A tryptophan sat on one of the strands of this binding site, with valines, a tyrosine and several charged side chains elsewhere on the same surface. The target was a single-stranded DNA-binding protein from Lactobacillales, and the binder an 80-residue helical miniprotein. All structures and changes in binding described here came from computation, not experiment.

Target sequence: MMNNTNLIGRPTKDPILKNVNGNTVTSFTLAVKRKNKDKDGNHQSDFIQIVIWGKTAENFCKWARKGTLVSIEGSIRTRYYDSDQKQRVYVTEVLADSFAILEKKKETPDPLNTPIYDPFNIPPIPPDDYTM

Starting binder: SSEEEEKRLIRMVEEELKKAVKEKDEESFNGAYHIYTTYFEFMGMGKLLKKADKLFVKYFKELDKLLKAEEKKKKKKHHH

This is the structural model for those sequences.
Amino acid sequence: MMNNTNLIGRPTKDPILKNVNGNTVTSFTLAVKRKNKDKDGNHQSDFIQIVIWGKTAENFCKWARKGTLVSIEGSIRTRYYDSDQKQRVYVTEVLADSFAILEKKKETPDPLNTPIYDPFNIPPIPPDDYTM
Amino acid sequence: SSEEEEKRLIRMVEEELKKAVKEKDEESFNGAYHIYTTYFEFMGMGKLLKKADKLFVKYFKELDKLLKAEEKKKKKKHHH
Repeated sequence: MMNNTNLIGRPTKDPILKNVNGNTVTSFTLAVKRKNKDKDGNHQSDFIQIVIWGKTAENFCKWARKGTLVSIEGSIRTRYYDSDQKQRVYVTEVLADSFAILEKKKETPDPLNTPIYDPFNIPPIPPDDYTM
Repeated sequence: SSEEEEKRLIRMVEEELKKAVKEKDEESFNGAYHIYTTYFEFMGMGKLLKKADKLFVKYFKELDKLLKAEEKKKKKKHHH
């Protein structure tokens, strides 16, 4: 039986790599823009939960950030549970098999410091007068 | 021991759900749920999967209550 989906979109937050009992994993929401505009002239997005395991997750978290344009190839998974109110709640996600980065540039700011400014607007660098 | 490992895994689930509720971050809440339930299913840990579902229900009620309280404040303002 075929279960395959292909998505192009942008993560809504920086993906974070986690370790679950020795297995690397990341989960994030992918914003996928719809073709049609709403009545305010804005494109609506579909927000799709993505889960990536293992080496693929490690590689994804190295290269992708919030807003990075990516492709995701994987399968749709559903499950359900019954809530306290005896209503069945359905949960849907995409298990990614592979990804690709679709952007031309891969420059990101250093998260530990202020972003490195571009060379066109370089402020004066103070002297190194601190002792270690 | 296997029993200590199972307790640790469930504690990790609960702590991630609690953090997401505190931050009112439904996206992170769902992400944690998807990660742990997928792991438990792959590993054949049916008991932990059920426990994760119970924790999810418990903490989603807290999150939903917080979100509804904010909506009620907005609606109540126009009654005066």

The binder's second helix supplied most of the interface, reaching from the target's Lys13 to its Trp53 and Arg79. Each mutant was compared with the baseline, the best design up to that point.

The first replacement, I35W, changed a second-helix isoleucine that rested against the target's Val25 and Ser27. The mutant underperformed in silico and was dropped. It could not be placed on the target with confidence, so its contacts were unknown, but an indole ring may have been too bulky for a spot that accommodated a branched aliphatic side chain.

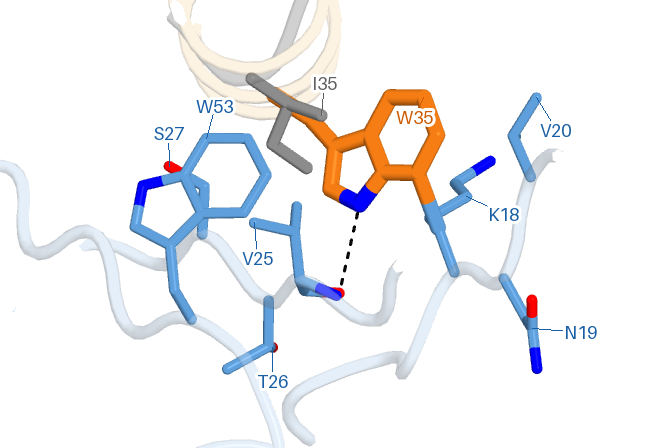
I35W near the target's Val25, Ser27 and Trp53, with the old side chain in gray, the new one in orange and target residues in blue. Only one of the repeated predictions is pictured each time, with dashes for its possible hydrogen bonds; the description keeps to bonds found in a majority of the models.

In the third helix, L49F replaced a leucine that leaned on the target's Arg79. This was expected to reduce affinity, and leucine stayed. No reliable binding arrangement emerged. Aromatic rings often stack well on arginine, but here the larger, stiffer phenylalanine perhaps could not fit where leucine had.

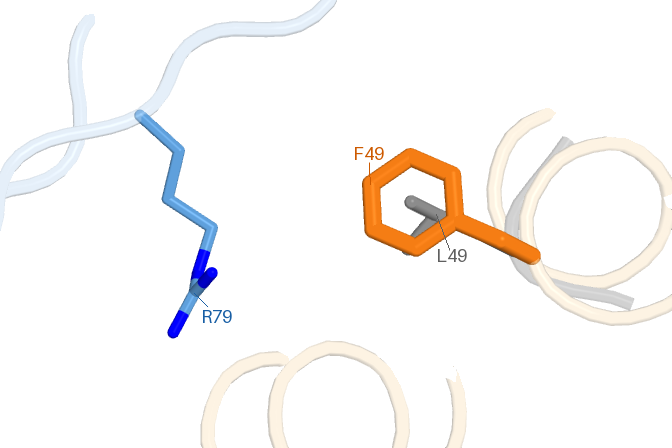
L49F beside the target's Arg79.

The binder's Tyr33, on the second helix, hydrogen-bonded to the target's Arg79 and lay against Tyr81 and Val91. Y33D turned it into aspartate, giving a mutant expected to be a weaker binder than the baseline. Its position on the target was uncertain. A negative charge near arginine sounds attractive, but the short aspartate probably could not make up for the ring's nonpolar contact.

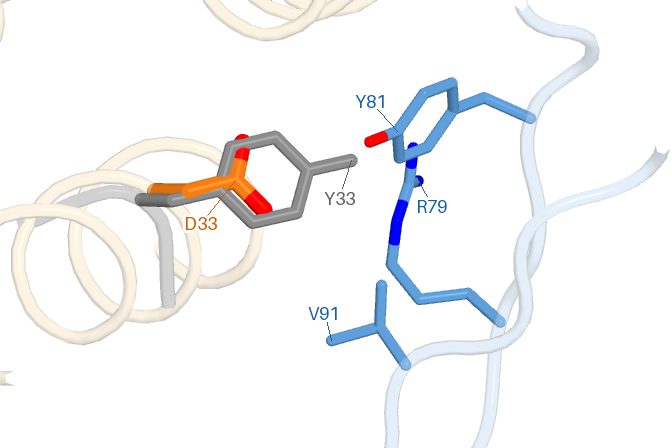
Y33D overlaid on the baseline's pose, with the target's Arg79, Tyr81 and Val91.

Y33F removed only the hydroxyl from that same tyrosine, the partner of the target's Arg79, Tyr81 and Val91. Predicted affinity was about the same, so the baseline stood. Phenylalanine still touched Tyr81 and Val91 but made no hydrogen bond to Arg79, and the binder's Glu27 no longer rested against the target's Thr29. Together with the aspartate result, this suggested that the ring mattered more than the hydroxyl.

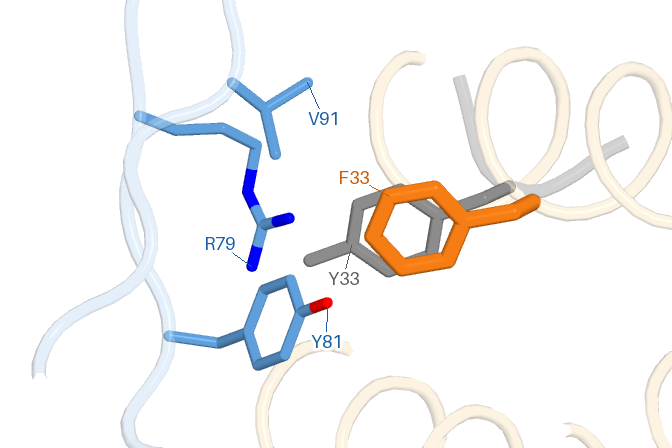
Y33F among the target's Arg79, Tyr81 and Val91.

F56K put lysine in place of a third-helix phenylalanine that lay against the target's Tyr81. The mutant outperformed the baseline in silico and took its place. Lys56 hydrogen-bonded to Tyr81, while the binder's Tyr33 lost touch with that residue, its His34 stopped packing against the target's Glu93, and its Lys61 lost a salt bridge to the target's Asp84. A flexible polar side chain may have suited this spot better than a ring, though with those losses the contacts did not fully explain the gain.

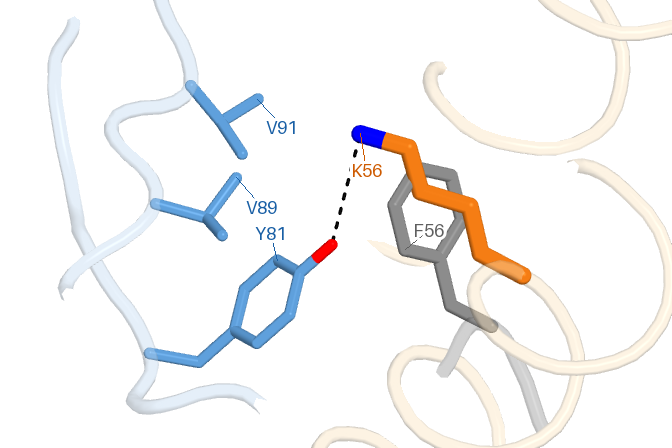
F56K with the target's Tyr81, Val89 and Val91.

Near the start of the second helix, Glu27 hydrogen-bonded to the target's Thr12 and touched Lys13. E27Q exchanged its carboxylate for an amide. The replacement was expected to reduce affinity and was not kept. Glutamine made the same contacts, so the likely difference was charge: glutamate can be drawn toward a nearby lysine even without a salt bridge.

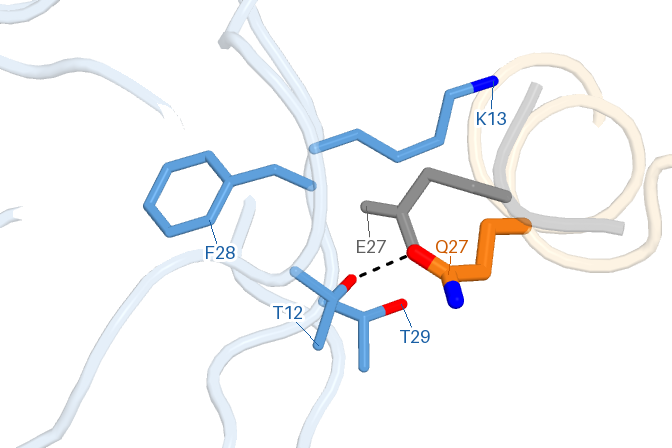
E27Q next to the target's Thr12, Lys13 and Thr29.

T38S trimmed a methyl group from a second-helix threonine that sat against the target's Trp53 and hydrogen-bonded to Glu93. The result was expected to be a stronger binder and became the baseline, with Lys56 retained. Ser38 hydrogen-bonded to Trp53 instead of Glu93. Without the methyl, the hydroxyl may have been freer to face the tryptophan, whose ring NH is a good hydrogen-bond donor.

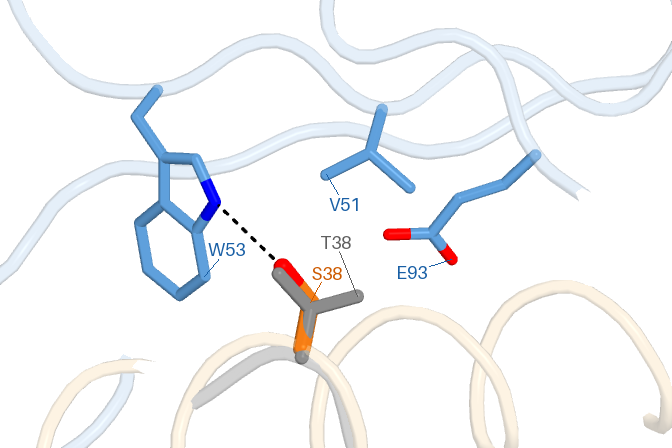
T38S with the target's Val51, Trp53 and Glu93.

Ser28, in the first turn of the second helix, had no lasting contact with the target. S28D made it an aspartate. This was expected to enhance affinity, and it joined Lys56 and Ser38 in the baseline. Asp28 formed a salt bridge with the target's Lys13, although the binder's Glu5 lost its hydrogen bond to the target's Asn21. With the binder's Asp25 and Glu27 already nearby, the result echoed E27Q: this lysine seemed to favor acidic company.

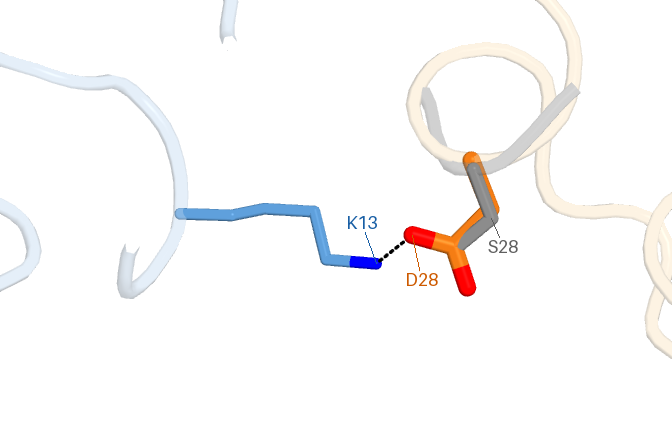
S28D beside the target's Lys13.

H34F replaced a second-helix histidine that touched the target's Gln49 and hydrogen-bonded to Glu93. In silico, the mutant underperformed, and histidine remained. Phenylalanine lay against Gln49, Val91 and Glu93, and the bond from the binder's Glu5 to the target's Asn21 returned. However, the new ring could not hydrogen-bond to Glu93, and the binder's Glu41 now sat close to that like charge. Depriving a carboxylate of its polar partner probably cost more than the added packing repaid.

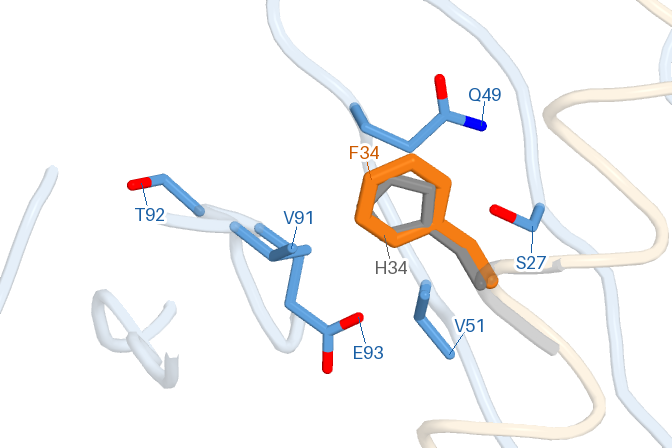
H34F among the target's Gln49, Val91 and Glu93.

Further along the same helix, Glu41 made a salt bridge with the target's Arg77, and E41W swapped it for tryptophan. The mutant was expected to be a weaker binder and was set aside. Trp41 spread over the target's Arg77, Thr78 and Arg79. The binder's Ser38 gained a hydrogen bond to the target's Glu93, while its Thr37 lost contact with Arg79. The broad ring apparently did not compensate for losing a negative charge near these arginines and disturbing a neighbor's packing.

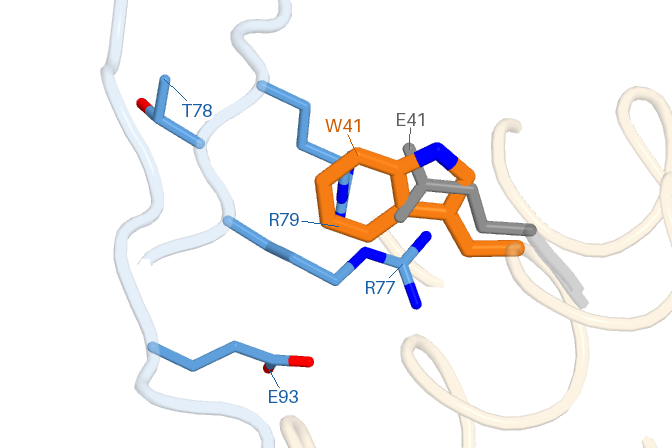
E41W with the target's Arg77, Thr78, Arg79 and Glu93.

Y33R returned to the binder's Tyr33, which in this baseline hydrogen-bonded to the target's Arg79 and rested on Val91. Arginine was expected to reduce affinity sharply, and tyrosine stayed. No dependable model of the complex was obtained. The replacement removed the ring and presumably brought a positive charge up to Arg79. With both charged replacements faring poorly and phenylalanine tolerated, the position appeared to want an uncharged aromatic.

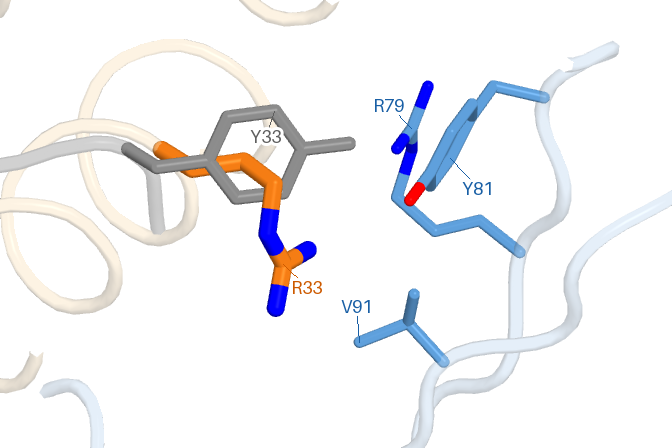
Y33R near the target's Arg79, Tyr81 and Val91.

Gly31, within the second helix, only grazed the target's Ser27 and Gln49. G31A gave it a methyl group. This mutant outperformed the baseline in silico, so alanine was carried forward with Asp28, Ser38 and Lys56. Ala31 settled against Ser27, and the binder's Glu5 regained its hydrogen bond to the target's Asn21. The methyl likely filled a small gap, and because alanine favors helices far more than glycine does, it may also have steadied the main binding helix.

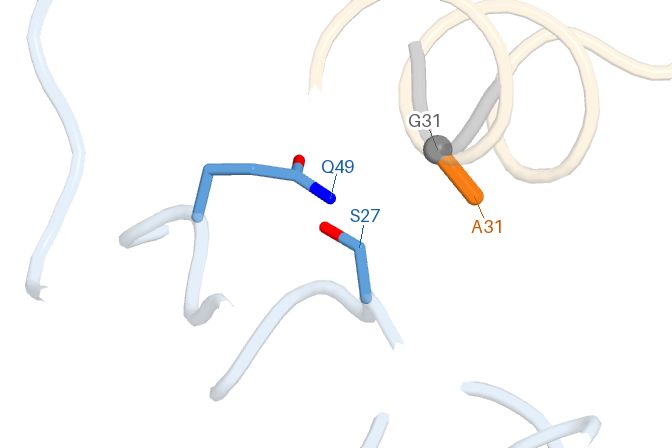
G31A facing the target's Ser27 and Gln49.

E5R reversed the charge of that first-helix glutamate, the one hydrogen-bonded to the target's Asn21. Little change in affinity was expected, and the baseline was kept. Arg5 touched Asn21 without a hydrogen bond, and the binder's Arg8 lost its own bond to that asparagine. The Glu5 bond had already come and gone in other mutants, so these links probably contributed little.

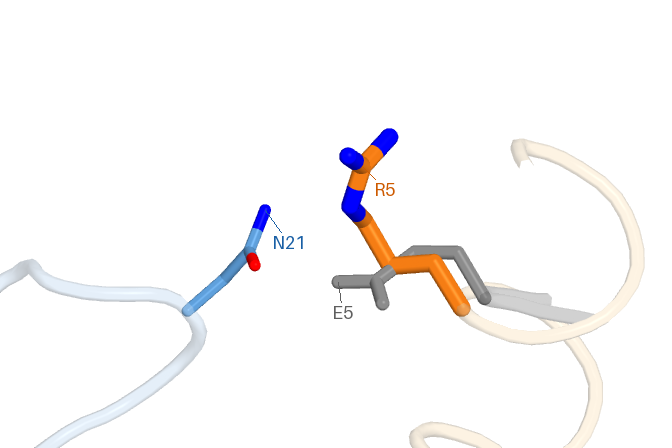
E5R beside the target's Asn21.

E3P introduced proline near the start of the first helix, where Glu3 had no persistent contact with the target. The mutant performed on a par with the baseline in silico and was not adopted. Pro3 also stayed clear of the target. Proline disrupts the middle of a helix but is often tolerated in its first turn, which may explain the indifference.

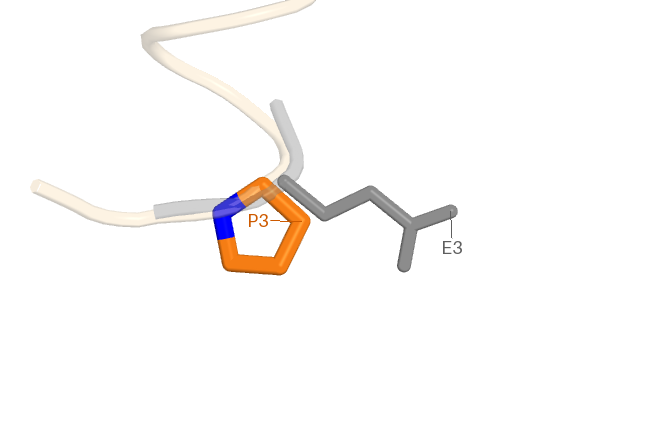
E3P, with no target residue close enough to draw.

Val21, also in the first helix, likewise lacked a regular partner on the target, and V21I lengthened it by one carbon. The mutant was expected to bind about as well as the baseline, which remained in place. Isoleucine made no lasting contact either, and such a conservative replacement probably left the fold alone.

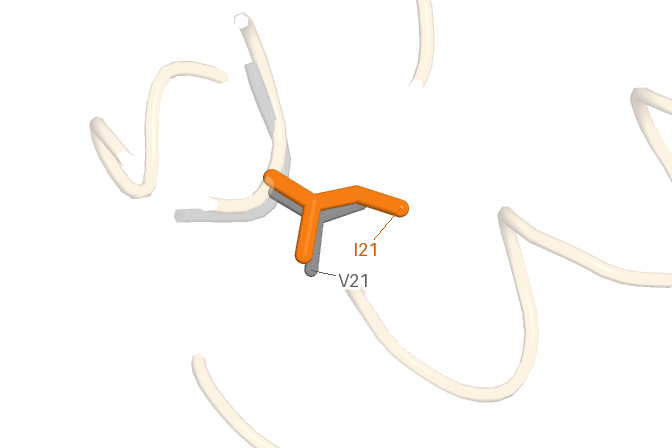
V21I, with no target residue within drawing range.

K74N changed a lysine near the far end of the third helix that had no consistent contact with the target. Expected affinity was essentially unchanged, and lysine was kept. Asn74 stayed away from the target too, so the lost charge presumably lay too far off to matter.

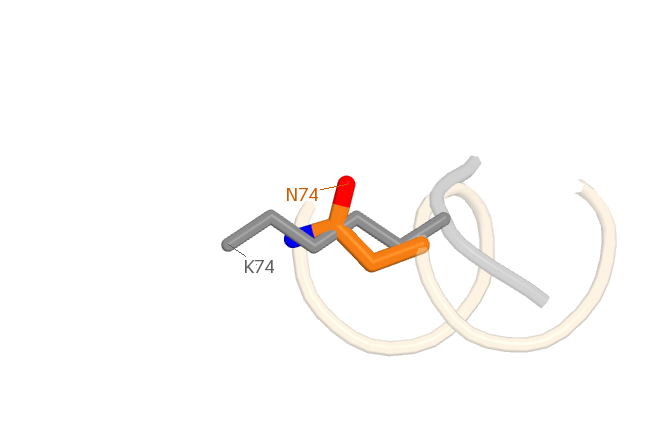
K74N with the old binder overlaid on the new pose and no target residue near enough to show.

The best design overall was the G31A mutant, which combined S28D, G31A, T38S and F56K. It far outperformed the starting binder in silico, and its interface was predicted with confidence.

Final binder: SSEEEEKRLIRMVEEELKKAVKEKDEEDFNAAYHIYTSYFEFMGMGKLLKKADKLKVKYFKELDKLLKAEEKKKKKKHHH

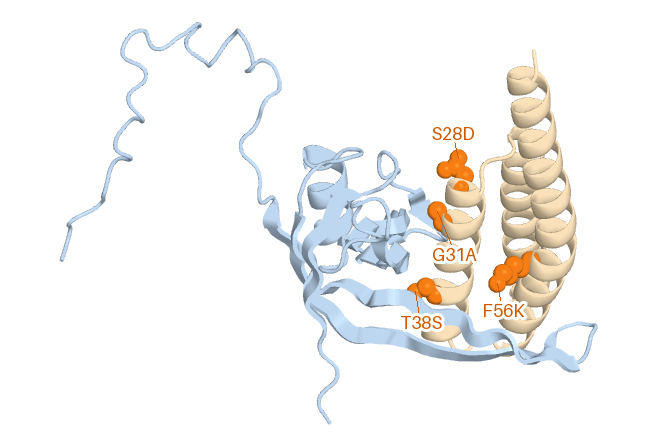
The whole final complex, with the target in pale blue, the binder in pale orange and the side chains that differ from the start as orange spheres.

For this target, the predictions favored an interface carried by the binder's second helix. At one end, they favored acidic side chains at binder positions 27 and 28, around the target's Lys13. Along the middle, they favored a small alanine at 31 against the target's Ser27, an aromatic ring at 33 against its Val91, a hydrogen-bonding histidine at 34 for its Glu93, and isoleucine at 35 against its Val25 and Ser27. At the other end, serine at 38 suited the target's Trp53. Glutamate was preferred to tryptophan at 41, although its salt bridge to the target's Arg77 was not seen in the final model.

On the third helix, the predictions favored leucine at 49 beside the target's Arg79 and lysine at 56 beside its Tyr81. The binder's Tyr36, Tyr39 and Asp53 also held their contacts in the final design, but they were never varied. Replacements at binder positions 3, 5, 21 and 74 made little predicted difference.

The things to avoid, according to the predictions, were a charge of either sign at binder position 33, a neutral amide at 27, and new aromatic bulk at 34, 35, 41 or 49. Modest side chains that matched the local shape, charge and hydrogen bonding were favored over large rings added for extra contact.